The binder covers a mixed surface on 50S ribosomal protein L30 from Gemmatimonadota: one side of a helix, the strand beside it, and neighbouring loops rich in arginine and serine. It is an antibody Fv, with residues numbered sequentially along each chain. All the structures and binding effects here are computed rather than measured, so they may be mistaken.

Target sequence: MARVRITQTRSTSGHAGVMRRTLLALGLRGREQTVEHEDTPQLRGMLHRVAHLVEVRAANGASPGTREGTGRSARQGSGGE

Starting design: VH: QVQLKQSDAELVKPGASVKISCKASGYTFTYFRLHWVKQKPEQGLDWIGYILPYIDLTKYNEKFKDKVTLTADKSSSTASMHLNSLTSEDSAVYFCKRDSTDDDYWGQGTTLTVSS VL: DILMTQSHKFMSTSVGDRVSITCKASQDVEDYLAWYQQKPGRSPKVLIYSASNRHTGVPDRFTGSGSGTDFTLTISNVQSEDLTDYFCQQYHSEHPTFGVGTKLELK

Here is the predicted structure of the unmutated complex.
Amino acid sequence: MARVRITQTRSTSGHAGVMRRTLLALGLRGREQTVEHEDTPQLRGMLHRVAHLVEVRAANGASPGTREGTGRSARQGSGGE
Amino acid sequence: QVQLKQSDAELVKPGASVKISCKASGYTFTYFRLHWVKQKPEQGLDWIGYILPYIDLTKYNEKFKDKVTLTADKSSSTASMHLNSLTSEDSAVYFCKRDSTDDDYWGQGTTLTVSS
Amino acid sequence: DILMTQSHKFMSTSVGDRVSITCKASQDVEDYLAWYQQKPGRSPKVLIYSASNRHTGVPDRFTGSGSGTDFTLTISNVQSEDLTDYFCQQYHSEHPTFGVGTKLELK
């Protein structure tokens, strides 16, 4: 199974509790945290609940736009390290 | 280089339908939310909705849900917005925009004129 | 929906001045606020995201500040190319909303 990297880009403050519980089940406990998961139908179902709170990228340098100009980060993406 | 290229300006009659397209290049289309935004002259932007192709998710502003249908063709990296039952209130510039935390990629805009 | 209010539709300034454009949210949006510049006939360009983070390539004369409900874009040493439209956008909620804009004009 391909792996994806999921970054929480917004807090759960002011959002429904099911969204917070879904993020916790993904292993995300706060803004700017990143976790890696297998790309499964179960994962995609969880992402439907929290799509606006996270960004998803291919894991380990397979991300789009890995070289977008500067050398600040080798990885393109809003949630990148 | 990320690019979002939108279809040409449209002049249409009231009651018609139109499709505005946004072709993406320079990134992996499926992973990014692609937003659509309406702008009338001298007014702020109005969010229409987004599509996230990775999980086949569309989200709509309730104001537009009966007016607009958003689709994406993953094979051509093209998002489309279909507007139905056009009236003069639909005359505007429409933008597609890729959603990401620290970047800023907008299509060039598509002017829609609905004239009786 | 979260209403974004920019209290001045027009502001007059001179080249070299410092100007501050304000934006107020109808409810707490934390720091999920962006500032855009838009020139006539062109797409918006993000200046500031996360209330205070300058987007890549944006000159350091543009400074964003505030959190919660009250936000400010400050332009120090105004240049002639800065005499255009500016608007804020919250992205805290799933439904982003925008201010109607402030046009910065030559005094």

Each trial makes a mutation in the parent, the best design so far.

## Trial 1: heavy Arg98

Problem: Asparagine goes in place of heavy Arg98, at the base of CDR-H3. Is the prediction a gain, a loss or a wash?

Solution: A large loss. Arg98 has no lasting contact with the target, yet without it no reliable bound arrangement emerges. Contacts don't explain this, though the arginine may support the loop's shape.

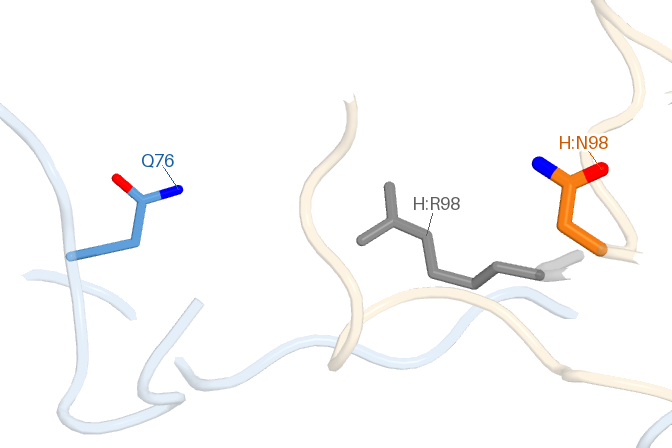
Asparagine (orange) in place of heavy Arg98 (gray), with target Gln76 in blue. Only one of the repeated predictions is pictured each time, with dashes for its possible hydrogen bonds; the text counts only contacts that most of the models share.

## Trial 2: heavy Leu52

Problem: Does asparagine in place of heavy Leu52, in CDR-H2, improve predicted recognition?

Solution: No, it worsens sharply. Leucine only grazes target Ala51, but with asparagine the binder cannot be placed with any certainty. A polar amide may be costly to bury beside alanine's methyl group.

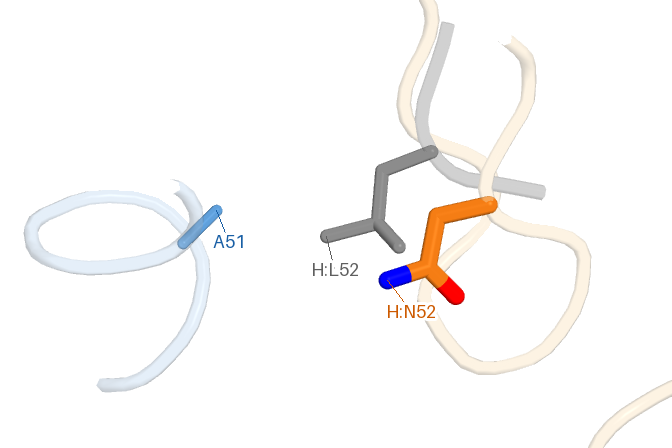
Asparagine in place of heavy Leu52, with target Ala51.

## Trial 3: heavy Gly26

Problem: Does modelled binding survive aspartate in place of heavy Gly26, in CDR-H1?

Solution: Yes, essentially intact. Neither residue engages the target steadily, so the added charge seems to have little to act on. A tie leaves the parent unchanged.

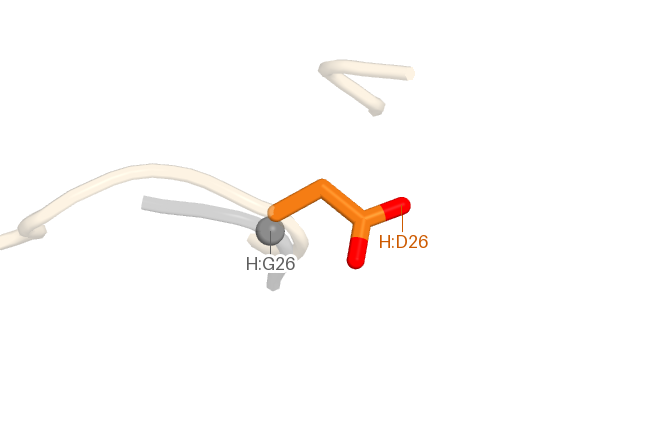
Aspartate in place of heavy Gly26, with no target residue near enough to draw.

## Trial 4: light Glu30

Problem: Would the antibody be expected to bind better or worse with threonine in place of light Glu30, in CDR-L1?

Solution: Worse. Glutamate hydrogen-bonds to target Ser11 and Ser13, while threonine, probably too short, holds neither. The binder shifts, and target Arg31 loses its salt bridge to light Asp31 and its contacts with light Tyr32. New packing between light His92 and target Gly14 apparently cannot compensate.

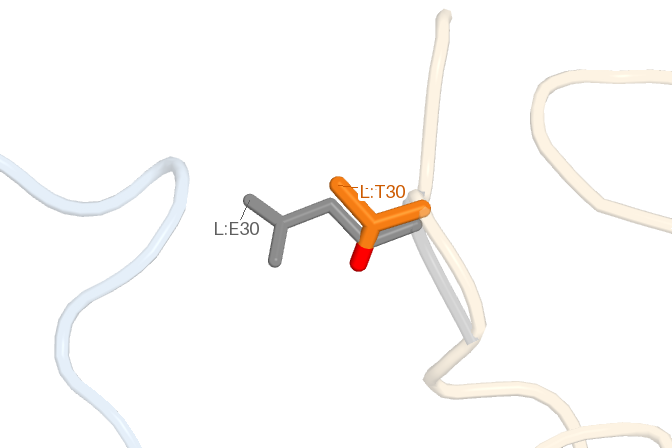
Threonine in place of light Glu30, with the parent overlaid on the new pose and no target residue in range.

## Trial 5: heavy Tyr54

Problem: Is the variant with leucine in place of heavy Tyr54, in CDR-H2, predicted to outperform the parent?

Solution: No, it underperforms. Tyrosine hydrogen-bonds to target Asp39 and lies against Asp39, Arg44, Leu47 and Val56. In a shifted pose, leucine keeps only the packing and backbone hydrogen bond with Arg44. Hydrophobicity alone seems a poor substitute for a broad ring tipped with a hydroxyl.

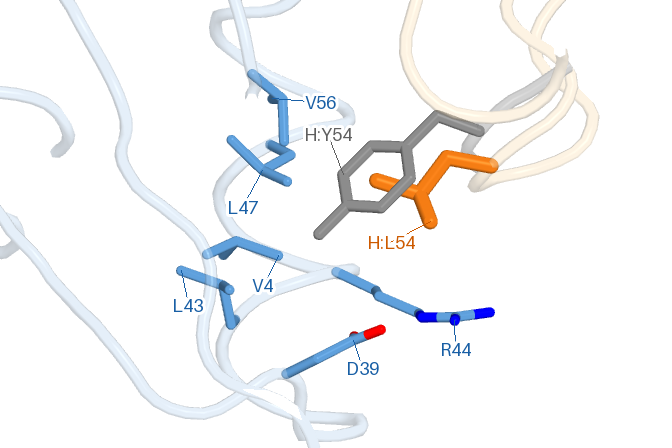
Leucine in place of heavy Tyr54, with target residues including Asp39, Arg44, Leu47 and Val56.

## Trial 6: light Glu94

Problem: Does aspartate in place of light Glu94, in CDR-L3, reduce computed binding?

Solution: No, it holds. The shorter acid keeps the negative charge and still rests against target His52. Elsewhere, heavy Thr101 loses its hydrogen bonds to target Glu55 at no evident cost.

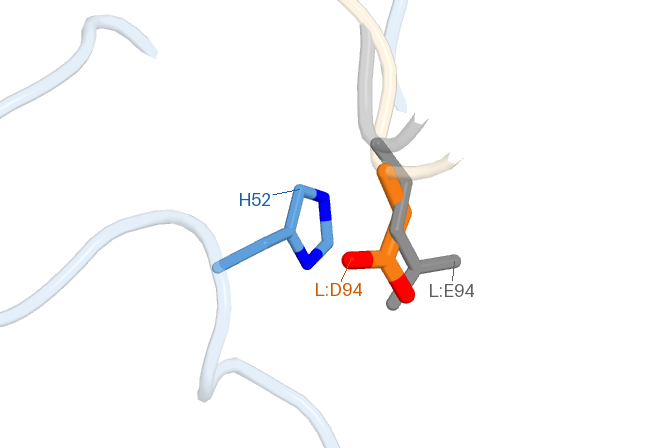
Aspartate in place of light Glu94, with target His52.

## Trial 7: light Tyr32

Problem: A quick check on alanine in place of light Tyr32, in CDR-L1: predicted gain, loss or wash?

Solution: A wash. Tyrosine leans on target Arg10 and Arg31 and hydrogen-bonds to Arg31 and the Ser11 backbone. Alanine gives all of that up, and the binder shifts. The contacts don't account for this tolerance, a reminder that a well-connected residue can be dispensable.

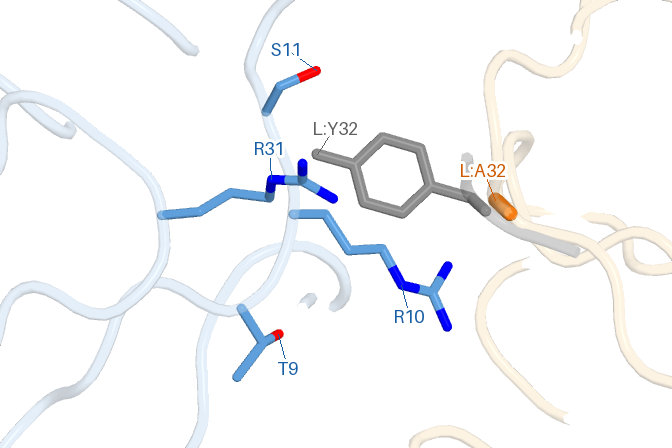
Alanine in place of light Tyr32, with target Thr9, Arg10, Ser11 and Arg31.

## Trial 8: heavy Arg98

Problem: Does glycine in place of heavy Arg98 improve modelled recognition?

Solution: No, it becomes far worse. As with asparagine, no dependable complex emerges, although the arginine has no steady hold on the target. Both results fit a structural role at the base of CDR-H3 that these smaller, uncharged residues cannot fill.

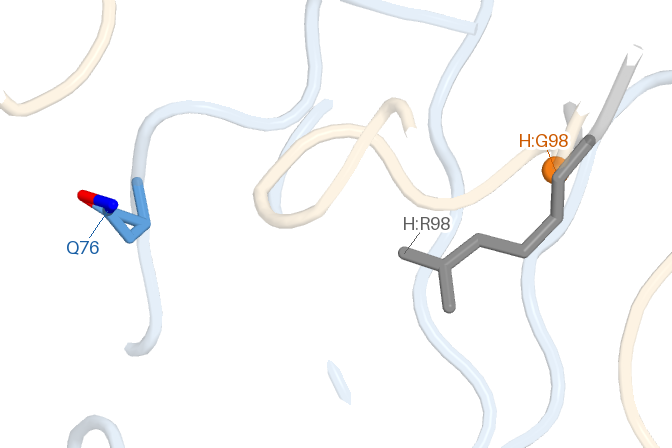
Glycine in place of heavy Arg98, with target Gln76.

## Trial 9: heavy Thr101

Problem: Does predicted binding withstand arginine in place of heavy Thr101, in CDR-H3?

Solution: Yes, it stays about the same. The backbone hydrogen bond to target Glu55 persists, while threonine's side-chain bond to it goes. In a shifted pose, arginine lies along target Thr9 and Glu55 and forms a salt bridge with Glu32. The gains may simply balance the lost bond and the cost of ordering a long side chain.

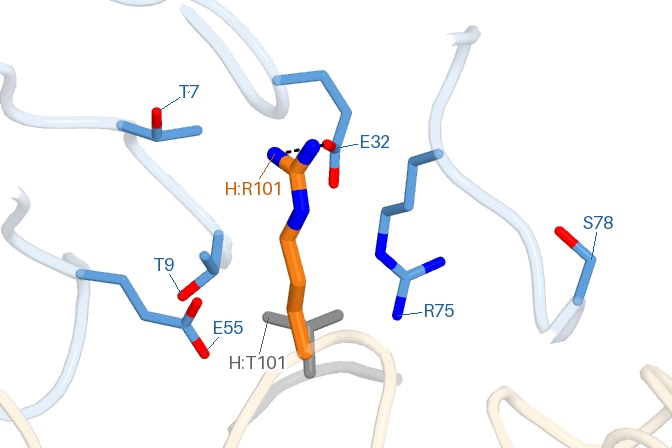
Arginine in place of heavy Thr101, with target residues including Thr9, Glu32 and Glu55.

## Trial 10: light Asn53

Problem: Should we expect better or worse binding with threonine in place of light Asn53, in CDR-L2?

Solution: Neither, it should be similar. The pose shifts, but neither small polar residue makes a lasting contact with the target.

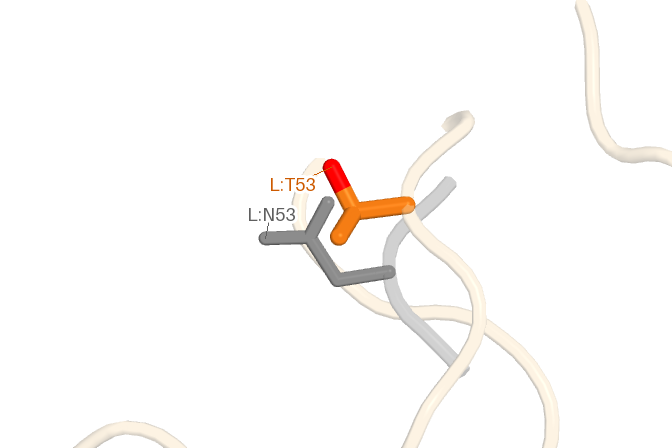
Threonine in place of light Asn53, with no target residue near enough to draw.

## Trial 11: light Glu94

Problem: Does asparagine in place of light Glu94 beat the parent at computed binding?

Solution: No, it does worse. Asparagine still sits against target His52, although the binder shifts. Since the similarly sized aspartate is tolerated, the likely difference is the missing negative charge, which may suit this basic surface.

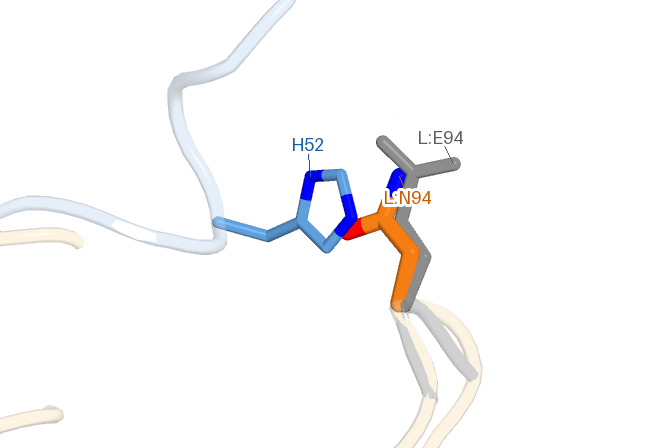
Asparagine in place of light Glu94, with target His52.

## Trial 12: light Pro96

Problem: Does tryptophan in place of light Pro96, in CDR-L3, reduce predicted binding?

Solution: No, it increases it, and this variant becomes the parent. Neither residue contacts the target steadily, so the effect looks indirect. As the binder shifts, heavy Arg33 is no longer close to the like charge of target Arg10, and light His92 loses its hydrogen bond to the target Ser13 backbone. Reduced repulsion or a reshaped loop could help, but the contacts don't settle it.

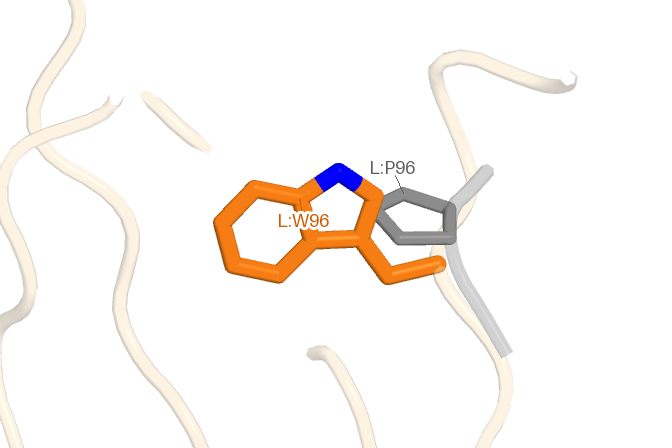
Tryptophan in place of light Pro96, with no target residue in range.

## Trial 13: heavy Ile55

Problem: Arginine goes in place of heavy Ile55, in CDR-H2. Is that a modelled gain, loss or wash?

Solution: A large loss. Isoleucine nestles against Arg44, Leu47 and His48 on the target helix, and its backbone hydrogen-bonds to His48. With arginine, the binder has no convincing placement. It plausibly spoils a compact nonpolar fit while bringing positive charge toward target Arg44.

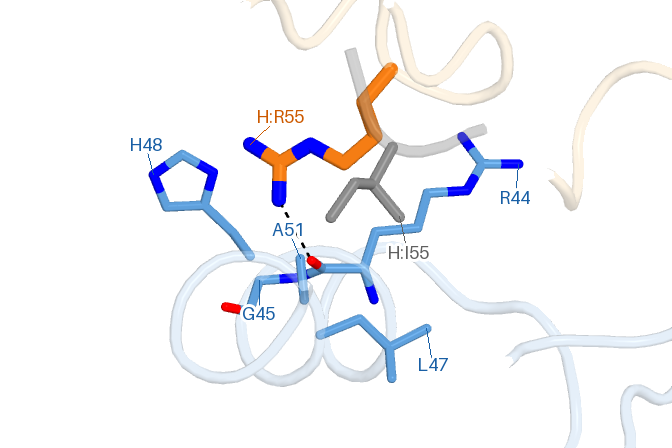
Arginine in place of heavy Ile55, with target residues including Arg44, Leu47 and His48.

## Trial 14: heavy Ser100

Problem: Is threonine in place of heavy Ser100, in CDR-H3, expected to improve recognition?

Solution: No, it worsens. In this parent, serine hydrogen-bonds to target Glu55 and Arg57. Threonine also has a hydroxyl but keeps neither bond, perhaps because its extra methyl disturbs the geometry. The shifted binder brings heavy Tyr54 against target Val4 and light His92 against target Gly14, without making up the difference.

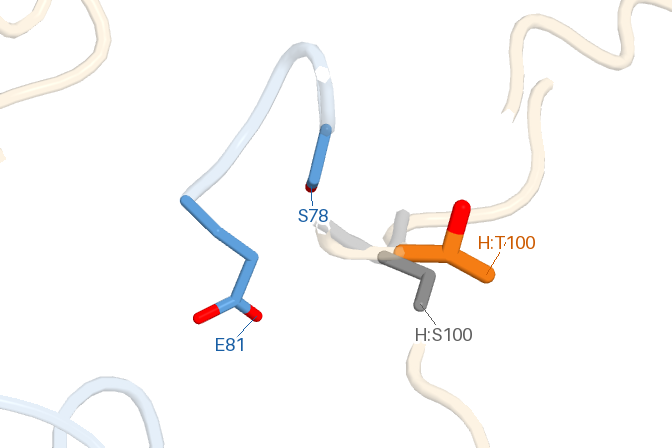
Threonine in place of heavy Ser100, with the parent overlaid on the new pose beside target Ser78 and Glu81.

## Trial 15: heavy Leu52

Problem: Is tryptophan in place of heavy Leu52 predicted to outperform the parent?

Solution: Yes, by a wide margin, and it joins light Trp96 in the new parent. Where leucine just brushes target Ala51, tryptophan presses against both Ala51 and Val56. Together with the asparagine result, this suggests a nonpolar patch that rewards fuller coverage. The gain comes even though the shifted pose returns heavy Arg33 to the vicinity of target Arg10.

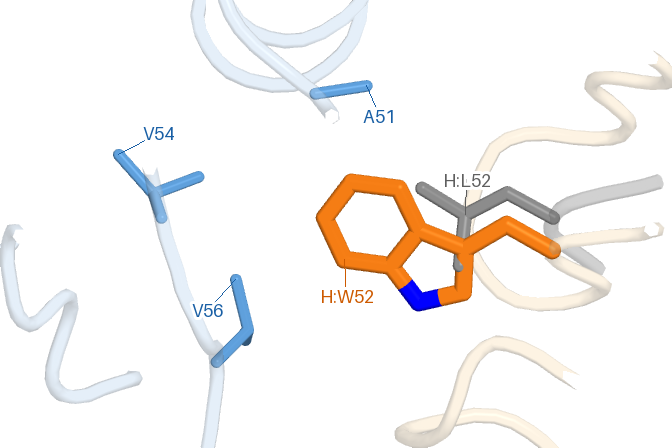
Tryptophan in place of heavy Leu52, with target Ala51, Val54 and Val56.

## Trial 16: heavy Asp99

Problem: Does tyrosine in place of heavy Asp99, in CDR-H3, weaken modelled binding?

Solution: No, it holds, and the parent stays. Aspartate has no steady target contact, and tyrosine only skims target Arg10 and Glu55. As the pose shifts, Arg10 gains a hydrogen bond with the light His92 backbone and separates from heavy Arg33, while light Glu30 loses its bond to target Ser11. These changes may cancel.

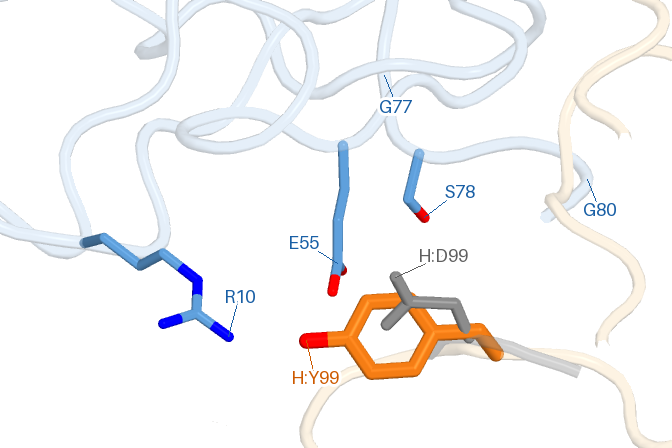
Tyrosine in place of heavy Asp99, with target residues including Arg10 and Glu55.

## Trial 17: heavy Tyr54

Problem: With lysine in place of heavy Tyr54, is the prediction a gain, a loss or a wash?

Solution: A large loss. Lysine might seem a natural partner for target Asp39, but it keeps none of tyrosine's contacts with Asp39, Arg44, Leu47 or Val56, and the binder adopts a different pose. Losing the ring and adding positive charge near Arg44 probably both contribute.

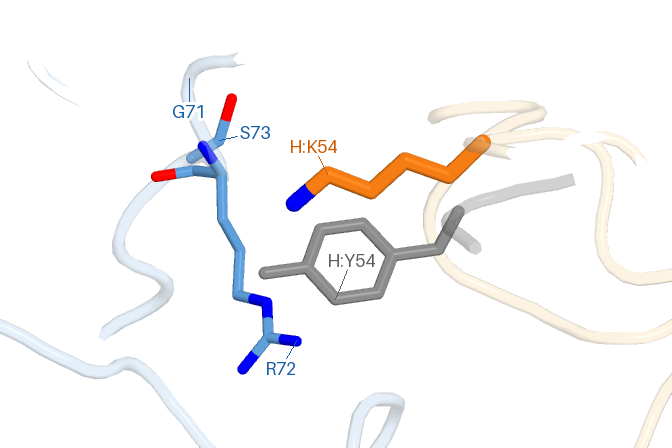
Lysine in place of heavy Tyr54, with the parent overlaid on the new pose beside target Gly71, Arg72 and Ser73.

## What this target wants

The best design carries tryptophan in place of both light Pro96 and heavy Leu52. Its interface is modelled with confidence, and it is predicted to bind far better than the starting design.

Final design: VH: QVQLKQSDAELVKPGASVKISCKASGYTFTYFRLHWVKQKPEQGLDWIGYIWPYIDLTKYNEKFKDKVTLTADKSSSTASMHLNSLTSEDSAVYFCKRDSTDDDYWGQGTTLTVSS VL: DILMTQSHKFMSTSVGDRVSITCKASQDVEDYLAWYQQKPGRSPKVLIYSASNRHTGVPDRFTGSGSGTDFTLTISNVQSEDLTDYFCQQYHSEHWTFGVGTKLELK

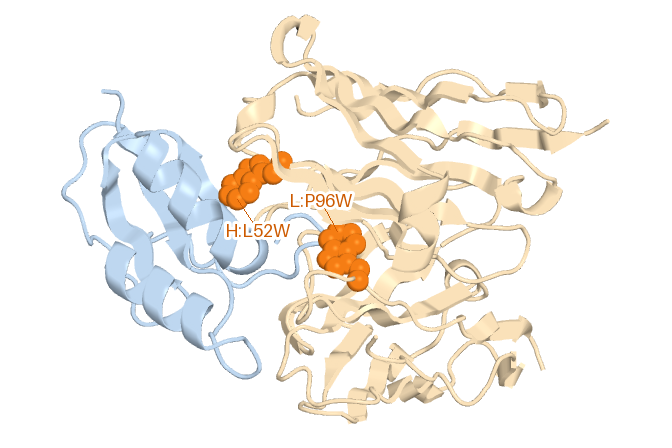
The final complex, with the target pale blue, the binder pale orange, and heavy Trp52 and light Trp96 as orange spheres.

The predictions favor an aromatic, hydrophobic CDR-H2 over the target's helix and adjoining strand. That means a large ring at heavy 52 to cover target Ala51 and Val56, tyrosine at heavy 54 to combine packing with a hydrogen bond to target Asp39, and isoleucine at heavy 55 against the helix. They disfavor a small polar residue at heavy 52 and positive charge at heavy 54 or 55.

Around that core, they favor a small serine at heavy 100 for target Arg57, glutamate's reach at light 30 for target Ser11, and an acid at light 94 beside target His52. Threonine at either of the first two positions, or a neutral amide at the third, fares worse. Light 32 and heavy 101 tolerate the mutations tried, despite their contacts.

Finally, the predictions favor keeping heavy Arg98 and adopting light Trp96, though neither steadily touches the target. Avoid assuming that a residue without contacts is free to change, since it may shape the loops that make them.